# Side-chain swaps in an antibody against an ArsR family regulator

An arginine, set between an aspartate and a proline in a short loop, marked the middle of the binding site, with helices and strands around it. The target was an ArsR family transcriptional regulator from a Nitrososphaeria archaeon, and the binder was an antibody Fv. All structures and binding outcomes described here were computed predictions, not measurements.

Target sequence: MLENELIDRVADVLGALGNRTRLRIIKLIAETDRPLHIKALSRALKVRYSAIYRHVATLRKAGIVTVHEVGRSRVVALRHQKELDDLLKIATQFTK

Starting design: VH: EVQLVQSGAEVKKPGASVKVSCKASGYTSTKSNSSWVRQAPGQRLEWMGYILPKIGEIKYNEKFTGRVTITRDTSASTAYMELSSLRSEDTAVYYCARREGTFETFLEDRKLYWGQGTLVTVSS VL: DIQMTQSPSSLSASVGDRVTITCRASQDIAGFVNWYQQKPGKAPKLLLYYANYLASGVPSRFSGSGSGTDYTLTISSLQPEDFATYFCQQLFGSSDTFGGGTKVEIK

The two are predicted to dock like this:
């Protein structure tokens, strides 16, 4: 893997995390122990379905979540929950 | 640390109802997920339903449609499961389970606590 | 409902053995599998979630693998406290379902 490609991929991951709504999506998924429907995320966060759909697409493209079909619904799960938690814990150090 | 203490064993006749309580002590959250499962003698576990407060969802296994009600007190320290129109095949140990988070992670840790179980016997 | 077929139903093993237990789902469940240990008269204990993530406080000799319909729990070196019944749970479908269990007995 070329160094420039790694920089781009890391930038994509950090960029995907750099949004309040996307962080709330991640936290809510982690807290429920189950895959969550995009509709459930929309209701719980009080954000329009289309906006949640786009946020999830951004997270998926960055490799942070996976999206699966259950019946007619799309459900969202975290891909690397432990590593993501460690990253976000380190980020809180910068707020001190 | 969370401890879940369930109400004592019960003996019921067919057609009656039972209400099992599950009291949490120690650190607890009003937004904690909770669920109920049962295990008949020698059988696999069977999910009855759950409450997911953060997304405002209560869901029941369709097998029990109309017979099971899961509730919580206002402080969410005690959860209840009520099963109506009891049958002999409802004889089982009923468990409550509750997920609690900790301060130690940004994303909540998946610590699952279980009650000790409540034997409900349905016999004529 | 998604059926979970667990095998074997029982096995005999010695301390130090490598033990493998499998669950097959009736459809793709995308890794949404938990694994539990249960001893007689006790509530279940969570071992693994999301197919291969180790729950807090669980020894590293427990591991999980699999994708799609087929999932595996492995105990790399069986210890005396590991003699118990193990079962899987799928959390993908509209209702949770559990496997029938695998009783691990001392040889």
């Amino acid at each position: 893997m070329l160094e420039n490609e790694l920089i781009d991929r890391v930038a994509d991951v950090l960029g995907a995390l750099g949004n309040r709504t996307r962080l709330r999506i991640i936290k809510l998924i982690a807290e429920t122990d189950r895959p969550l429907h995009i509709k459930a995320l929309s209701r719980a966060l009080k954000v329009r379905y289309s906006a949640i759909y786009r946020h999830v697409a951004t997270l998926r493209k960055a490799g942070i979540v996976t999206v699966h079909e259950v019946g007619r619904s799309r459900v969202v799960a975290l891909r690397h929950q432990k590593e993501l938690d460690d990253l976000l814990k380190i980020a809180t150090q910068f707020t001190k | 640390e969370v401890q879940l203490v369930q109400s004592g064993a019960e003996v019921k006749k067919p057609g009656a109802s039972v209400k099992v309580s599950c009291k949490a002590s120690g650190y607890t959250s009003t937004k904690s997920n909770s669920s109920w499962v049962r295990q008949a003698p020698g059988q696999r576990l069977e999910w009855m339903g759950y409450i997911l407060p953060k997304i405002g969802e209560i869901k029941y296994n369709e097998k029990f449609t109309g017979r099971v009600t899961i509730t919580r007190d206002t402080s969410a320290s005690t959860a209840y499961m009520e099963l109506s129109s009891l049958r002999s095949e409802d004889t089982a140990v009923y468990y409550c389970a509750r997920r609690e988070g900790t301060f130690e992670t940004f994303l909540e840790d998946r610590k699952l606590y279980w009650g000790q179980g409540t034997l409900v016997t349905v016999s004529s | 409902d998604i059926q979970m077929t667990q095998s074997p139903s029982s096995l005999s093993a010695s301390v130090g053995d490598r033990v493998t237990i499998t669950c097959r789902a009736s459809q793709d469940i995308a890794g949404f599998v938990n694994w539990y240990q249960q001893k007689p008269g006790k509530a279940p204990k969570l071992l693994l979630y999301y197919a291969n993530y180790l729950a807090s406080g669980v020894p590293s000799r427990f591991s999980g693998s699999g994708s799609g319909t087929d999932y595996t729990l492995t105990i790399s070196s069986l210890q005396p406290e590991d003699f118990a019944t193990y079962f899987c749970q799928q959390l993908f479908g509209s209702s949770d379902t559990f496997g029938g269990g695998t009783k691990v007995e001392i040889k």

Antibody residues carry the prefix HC (heavy chain) or LC (light chain), and unprefixed residues belong to the target. Numbering is sequential along each chain. Each candidate was compared with the reference, the best design so far, initially the starting design.

## HC Ile55→Val and LC Phe92→Ile

These swaps were predicted to be neutral and were not kept. In CDR-H2, HC Ile55 had rested against Leu28, Leu36 and Ala44, and the shorter valine lost Leu28. In CDR-L3, LC Ile92 kept His68 while trading Val70 for Pro35 and Val75. Both patches apparently tolerated a smaller hydrophobic residue.

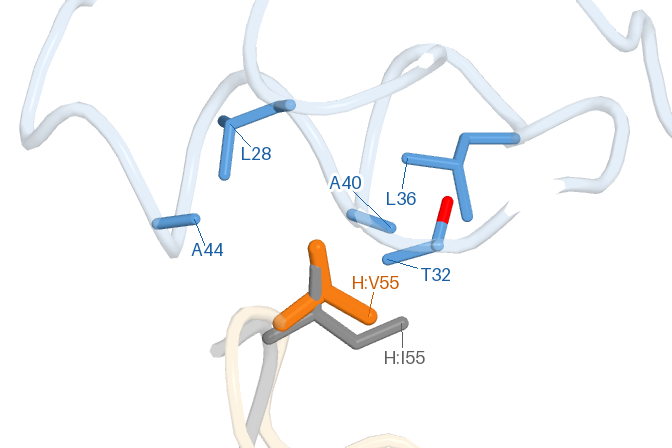
HC Ile55→Val, with the old side chain gray, the new one orange, and target residues including Leu28, Leu36 and Ala44 blue. Throughout, dashed lines are the polar contacts of just the one model drawn; the text goes by what most predictions agree on, which may be fewer bonds.

## LC Leu91→Ile and LC Phe92→Pro

The prediction was neutral, leaving the reference unchanged. LC Leu91 had lain against Arg34, whereas isoleucine hydrogen-bonded to it through the antibody backbone. LC Pro92 retained Val70 but lost His68. New contacts from LC Phe32 to Val70 and Val75 may have compensated.

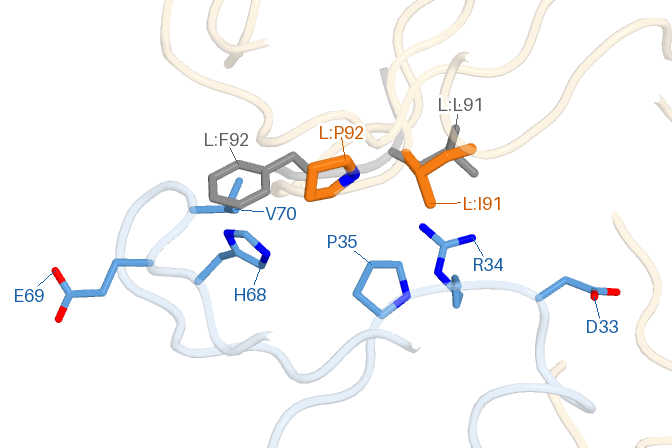
LC Leu91→Ile and LC Phe92→Pro beside Arg34, Pro35, His68 and Val70.

## HC Asn33→Arg, HC Tyr50→Trp and HC Arg110→Thr

This candidate was predicted to be strongly deleterious and was discarded. In CDR-H1, HC Asn33 had hydrogen-bonded to the Glu31 backbone. Arginine instead formed a salt bridge with Asp33 but brought its positive charge close to Arg34. HC Trp50 preserved contact with Arg34, while HC Thr110 in CDR-H3 lost a hydrogen bond to Gln81. Repulsion and lost hydrogen bonds plausibly outweighed the new bridge.

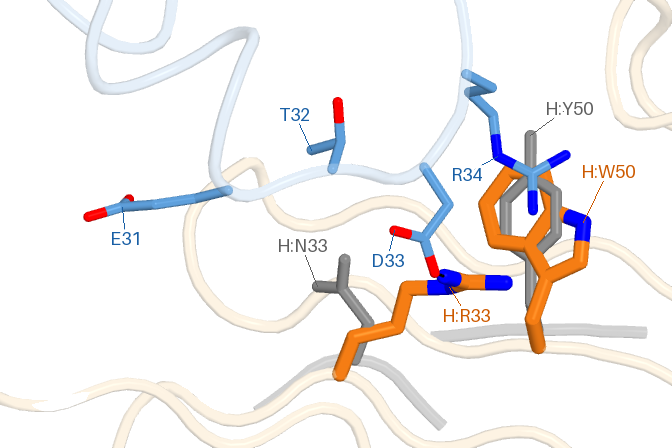
HC Asn33→Arg and HC Tyr50→Trp near Glu31, Asp33 and Arg34.

## HC Phe106→Tyr and LC Ala30→Gly

A deleterious effect was predicted, so the reference stood. In CDR-H3, HC Phe106 had contacted Leu88 and Thr92 and made a backbone hydrogen bond to Lys27. Tyrosine only grazed Ala30 and Asp85, perhaps because its hydroxyl was costly to bury. In CDR-L1, LC Gly30 lost alanine's contact with His68, which could also have contributed.

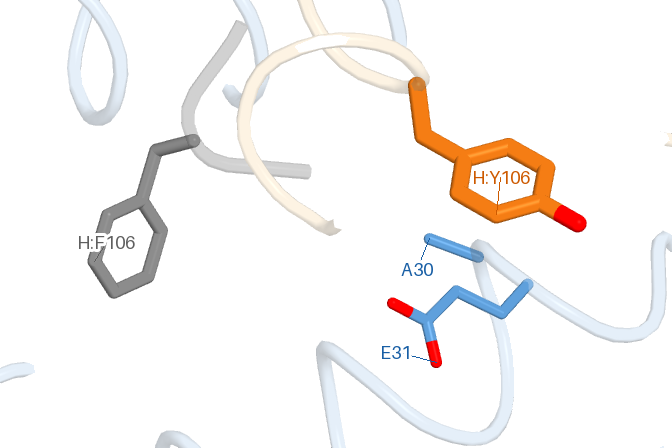
HC Phe106→Tyr near Ala30 and Glu31, with the old binder overlaid on the new pose.

## HC Glu108→Arg and HC Leu112→Asp

These CDR-H3 swaps were predicted to be neutral and were set aside. HC Glu108 had scarcely reached the target, whereas arginine formed a salt bridge with Asp85. HC position 112 made no lasting contact in either form. Surface salt bridges often yield little, because both charges must shed water to pair.

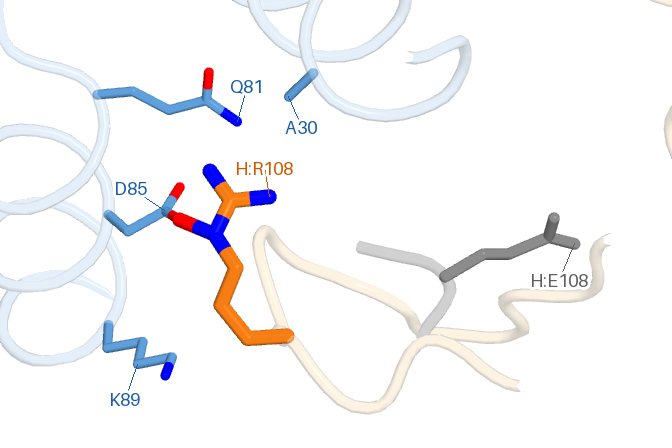
HC Glu108→Arg near Gln81, Asp85 and Lys89, with the old binder overlaid on the new pose.

## HC Arg99→Tyr, LC Tyr53→Arg and LC Leu91→Val

The combination was neutral in the prediction and was not adopted. In CDR-H3, HC Arg99 had formed a salt bridge with Asp33 and hydrogen bonds to the Ala30 and Glu31 backbone; tyrosine merely leaned on Asp33. In CDR-L2, LC Arg53 replaced a hydrogen bond to the Arg79 backbone with one to Gln81. LC Val91 stayed against Arg34.

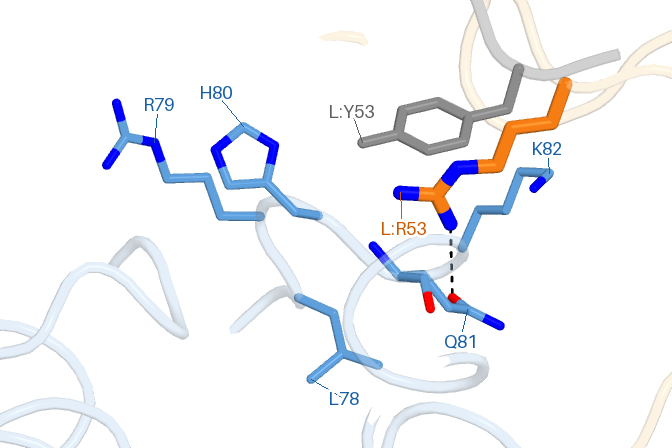
LC Tyr53→Arg beside Arg79, Gln81 and Lys82.

## HC Arg99→Tyr and LC Leu91→Met

This pair was predicted to be neutral, and the reference remained. HC Tyr99 had no persistent target contact here, while LC Met91 kept Arg34 and added Asp33. The polar contacts of HC Arg99 thus seemed replaceable, however important they had looked.

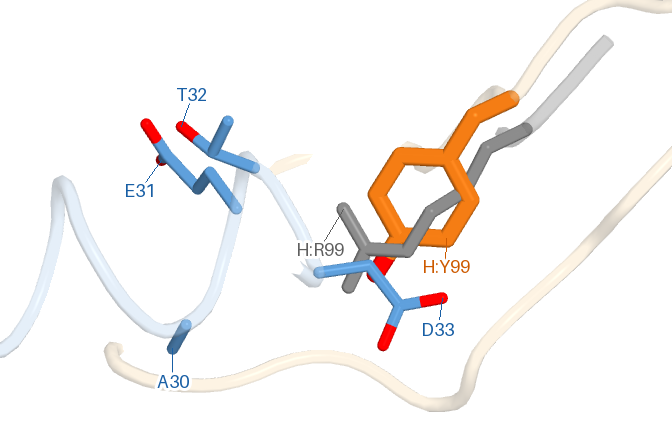
HC Arg99→Tyr beside Ala30, Glu31, Thr32 and Asp33.

## HC Leu107→Met, HC Arg110→Gln and LC Phe92→Leu

The predicted effect was neutral, and none of the swaps was retained. In CDR-H3, HC Leu107 had nestled among Ile26, Ala30, Leu84 and Asp85; methionine exchanged Ile26 and Leu84 for Leu88. HC Gln110 hydrogen-bonded to the Glu31 backbone in place of Gln81. LC Leu92 kept His68 and Val70 and added Pro35. Contacts seemed largely to have been traded for equivalents.

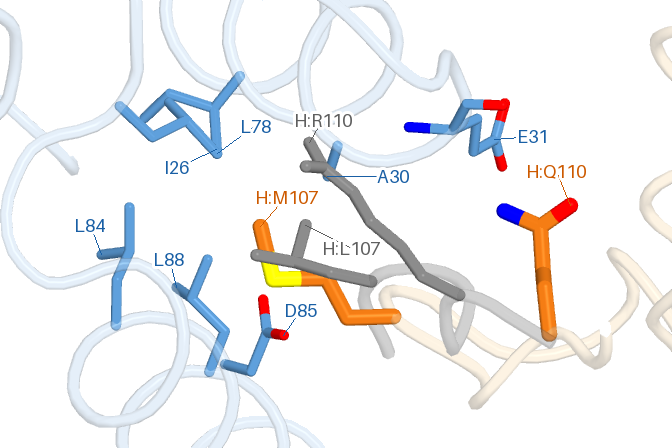
HC Leu107→Met and HC Arg110→Gln among Ala30, Glu31, Asp85 and Leu88.

## HC Ile55→Trp, HC Phe106→Thr and HC Leu107→Trp

Predicted to be deleterious, this candidate was dropped. HC Trp55 gained Glu31, Thr32 and Ala40 but lost Ala44. HC Thr106 disengaged from the target, and HC Trp107 left Ile26, Ala30 and Leu84 for Leu88, Lys89 and Thr92. The larger rings apparently could not make up for the disturbed CDR-H3 packing, although no swap was tested alone.

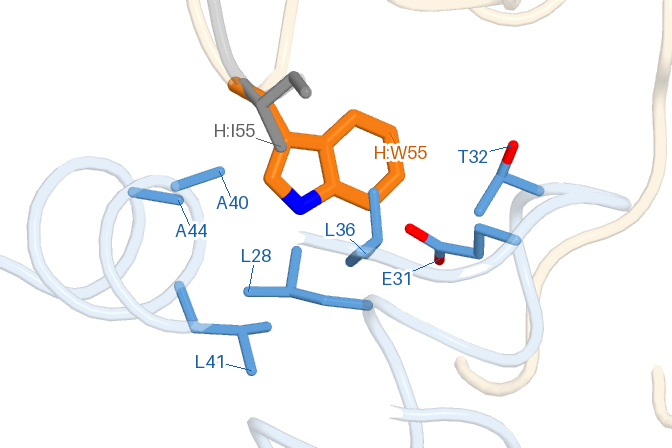
HC Ile55→Trp among Leu28, Glu31, Thr32, Leu36 and Ala40.

## HC Lys54→Ser, HC Arg99→Tyr and HC Leu107→Phe

These swaps were predicted to be beneficial, and all three entered the reference. In CDR-H2, HC Ser54 replaced lysine's salt bridge to Glu31 with a hydrogen bond. HC Tyr99 gave up the Asp33 salt bridge but lay along Glu31, Thr32 and Asp33, still bonded to the Ala30 backbone. HC Phe107 kept Asp85 and shifted toward Gln81 and Lys82. Since HC Tyr99 had appeared in neutral candidates, the other swaps were likelier contributors, but their effects could not be separated.

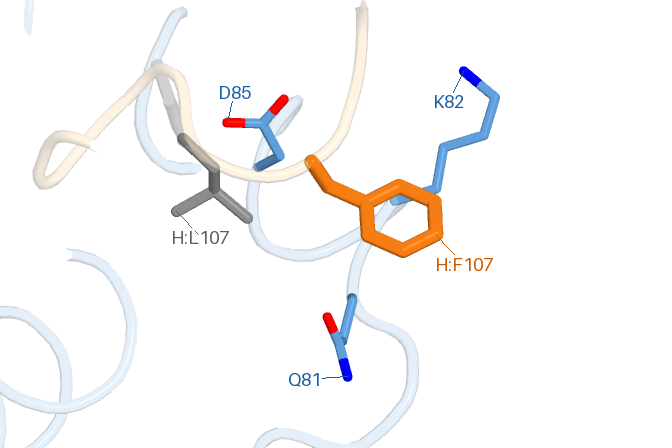
HC Leu107→Phe near Gln81, Lys82 and Asp85, with the old binder overlaid on the new pose.

## HC Tyr99→Arg and LC Phe32→Tyr

The prediction was beneficial, making this candidate the reference. HC Arg99 recovered its salt bridge with Asp33. In CDR-L1, LC Tyr32 kept phenylalanine's contacts with Arg34, Pro35 and Ala77, added Asp33, and hydrogen-bonded to the Leu78 backbone. A hydroxyl probably suited this spot because a polar partner was within reach. Meanwhile, HC Phe107 settled against Ile26 and Ala30.

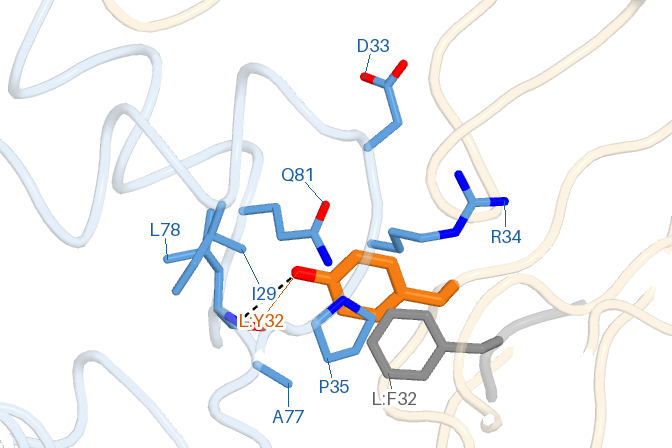
LC Phe32→Tyr beside Asp33, Arg34, Pro35, Ala77 and Leu78.

## LC Tyr32→Phe and LC Ser94→Glu

This pair was predicted to be deleterious and was not kept. Without the hydroxyl, LC Phe32 lost the Leu78 hydrogen bond, along with contacts to Asp33 and Arg34. In CDR-L3, LC Ser94 had only brushed Val70, and glutamate found no stable partner. The result supported a role for the hydroxyl without excluding a cost from the added charge.

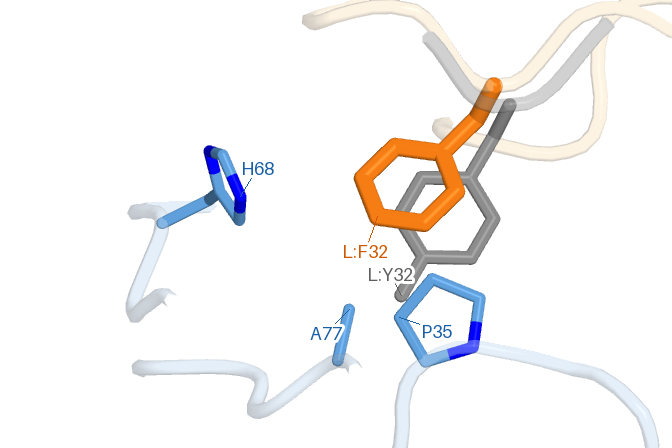
LC Tyr32→Phe near Pro35, His68 and Ala77, with the old binder overlaid on the new pose.

## HC Phe107→Arg and LC Phe92→Tyr

A deleterious prediction left the reference in place. HC Phe107 had occupied a largely hydrophobic patch formed by Ile26, Ala30, Leu78, Leu84 and Asp85, whereas arginine just skimmed Gln81 and Asp85. LC Tyr92 held Pro35 but lost His68 and Val70. Both swaps introduced polar groups where nonpolar ones seemed to fit better.

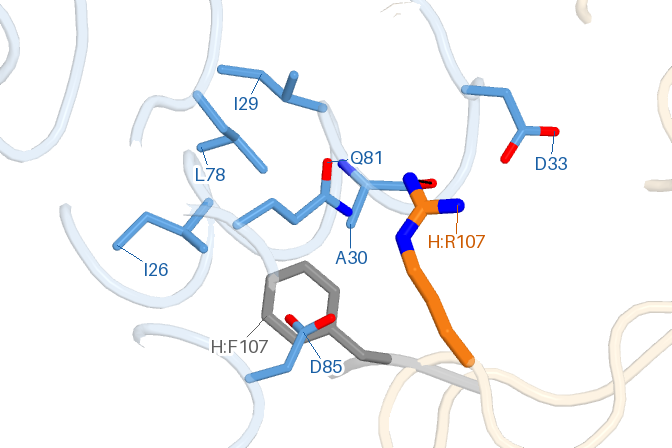
HC Phe107→Arg among Ile26, Ala30, Leu78, Gln81 and Asp85.

## HC Thr105→Gly, HC Phe106→Gln and LC Leu91→Gly

Together these swaps were predicted to be deleterious and were rejected. HC Gln106 lost the ring's contacts with Leu23, Lys27 and Leu88, while neighbouring HC position 105 remained peripheral. LC Gly91 replaced side-chain contact with Arg34 by a backbone hydrogen bond. Lost hydrophobic burial was a likely cause, and the glycines may also have loosened their loops.

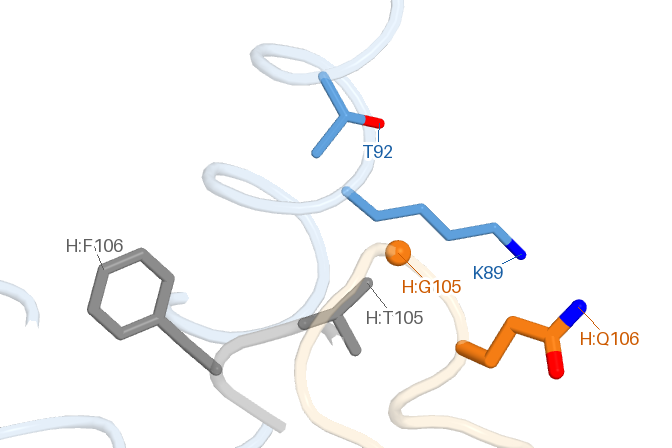
HC Thr105→Gly and HC Phe106→Gln near Lys89 and Thr92, with the old binder overlaid on the new pose.

## HC Glu57→Gly, LC Ala30→Leu and LC Phe92→Ser

The predicted outcome was deleterious, and the reference was retained. HC position 57, in CDR-H2, had no regular contact before or after. LC Leu30 reached Pro35, His68 and Ala77 more fully than alanine had, but LC Ser92 lost His68 and Val70 and hardly met Pro35. The added leucine apparently could not substitute for a hydrophobic residue in CDR-L3.

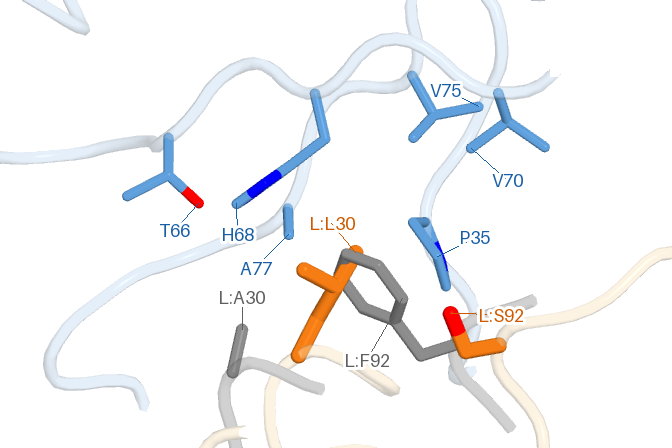
LC Ala30→Leu and LC Phe92→Ser beside Pro35, His68, Val70 and Ala77.

## LC Tyr32→Phe and LC Tyr53→Arg

This candidate was predicted to be strongly deleterious and was not carried forward. LC Phe32 preserved the ring contacts but lost the Leu78 hydrogen bond. LC Tyr53 had bonded to the backbone of Gln81 and Lys82, residues that arginine only grazed. LC Arg53 had earlier been part of a neutral candidate, so any cost probably depended on context: here, both tyrosines' bonds to one stretch of backbone disappeared together.

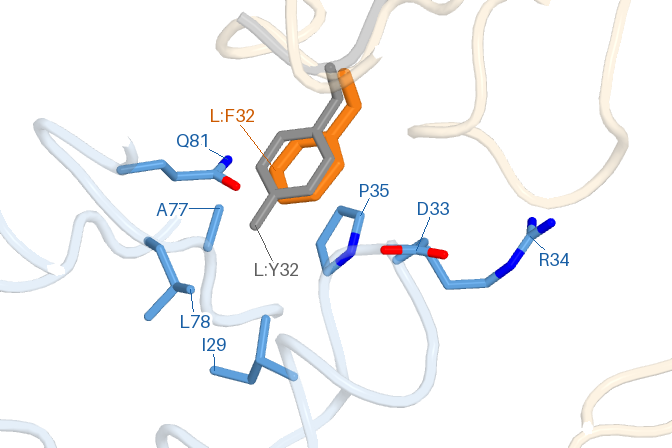
LC Tyr32→Phe beside Asp33, Arg34, Pro35, Ala77 and Leu78.

## The final design: HC Lys54→Ser, HC Leu107→Phe and LC Phe32→Tyr

The best design overall carried these three swaps, with HC Arg99 restored. Relative to the start, the combination was predicted to be strongly beneficial, and its interface was modelled with confidence.

Final design: VH: EVQLVQSGAEVKKPGASVKVSCKASGYTSTKSNSSWVRQAPGQRLEWMGYILPSIGEIKYNEKFTGRVTITRDTSASTAYMELSSLRSEDTAVYYCARREGTFETFFEDRKLYWGQGTLVTVSS VL: DIQMTQSPSSLSASVGDRVTITCRASQDIAGYVNWYQQKPGKAPKLLLYYANYLASGVPSRFSGSGSGTDYTLTISSLQPEDFATYFCQQLFGSSDTFGGGTKVEIK

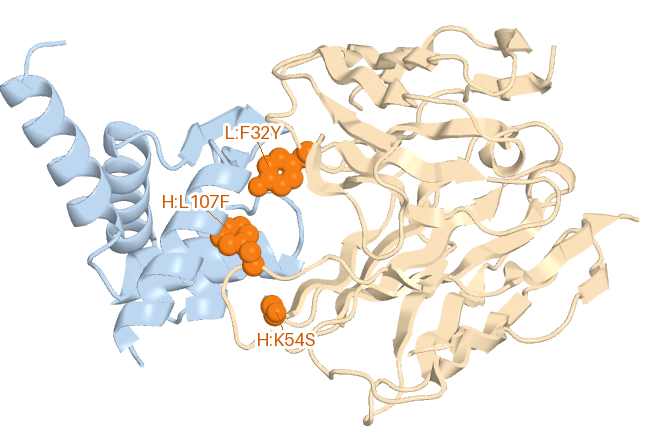
The whole final complex, with the target pale blue, the binder pale orange, and side chains that differ from the start as orange spheres.

## What the target wanted from a binder

The predictions favored phenylalanines at HC 106 and HC 107 against the target's helices, and a nonpolar residue at LC 92 against Pro35, His68 and Val70. They also favored tyrosines at LC 32 and, in the final setting, LC 53, where these could bond to the target backbone.

Around the central loop, the best model paired Asp33 with HC Arg99 and HC Arg110, and Arg34 with LC Asp96. The small polar HC Asn33 and HC Ser54 supplied hydrogen bonds near Glu31. Moderately sized hydrophobic residues suited HC 55 and LC 91, and HC 99 tolerated tyrosine.

Because swaps always came in groups, each preference remained an inference. On that evidence, the predictions favored avoiding extra positive charge beside Arg34, the loss of the backbone-bonding tyrosines, and polar groups, even a tyrosine hydroxyl, at HC 106 or LC 92. At HC 107, they favored keeping clear of both charged arginine and bulky tryptophan.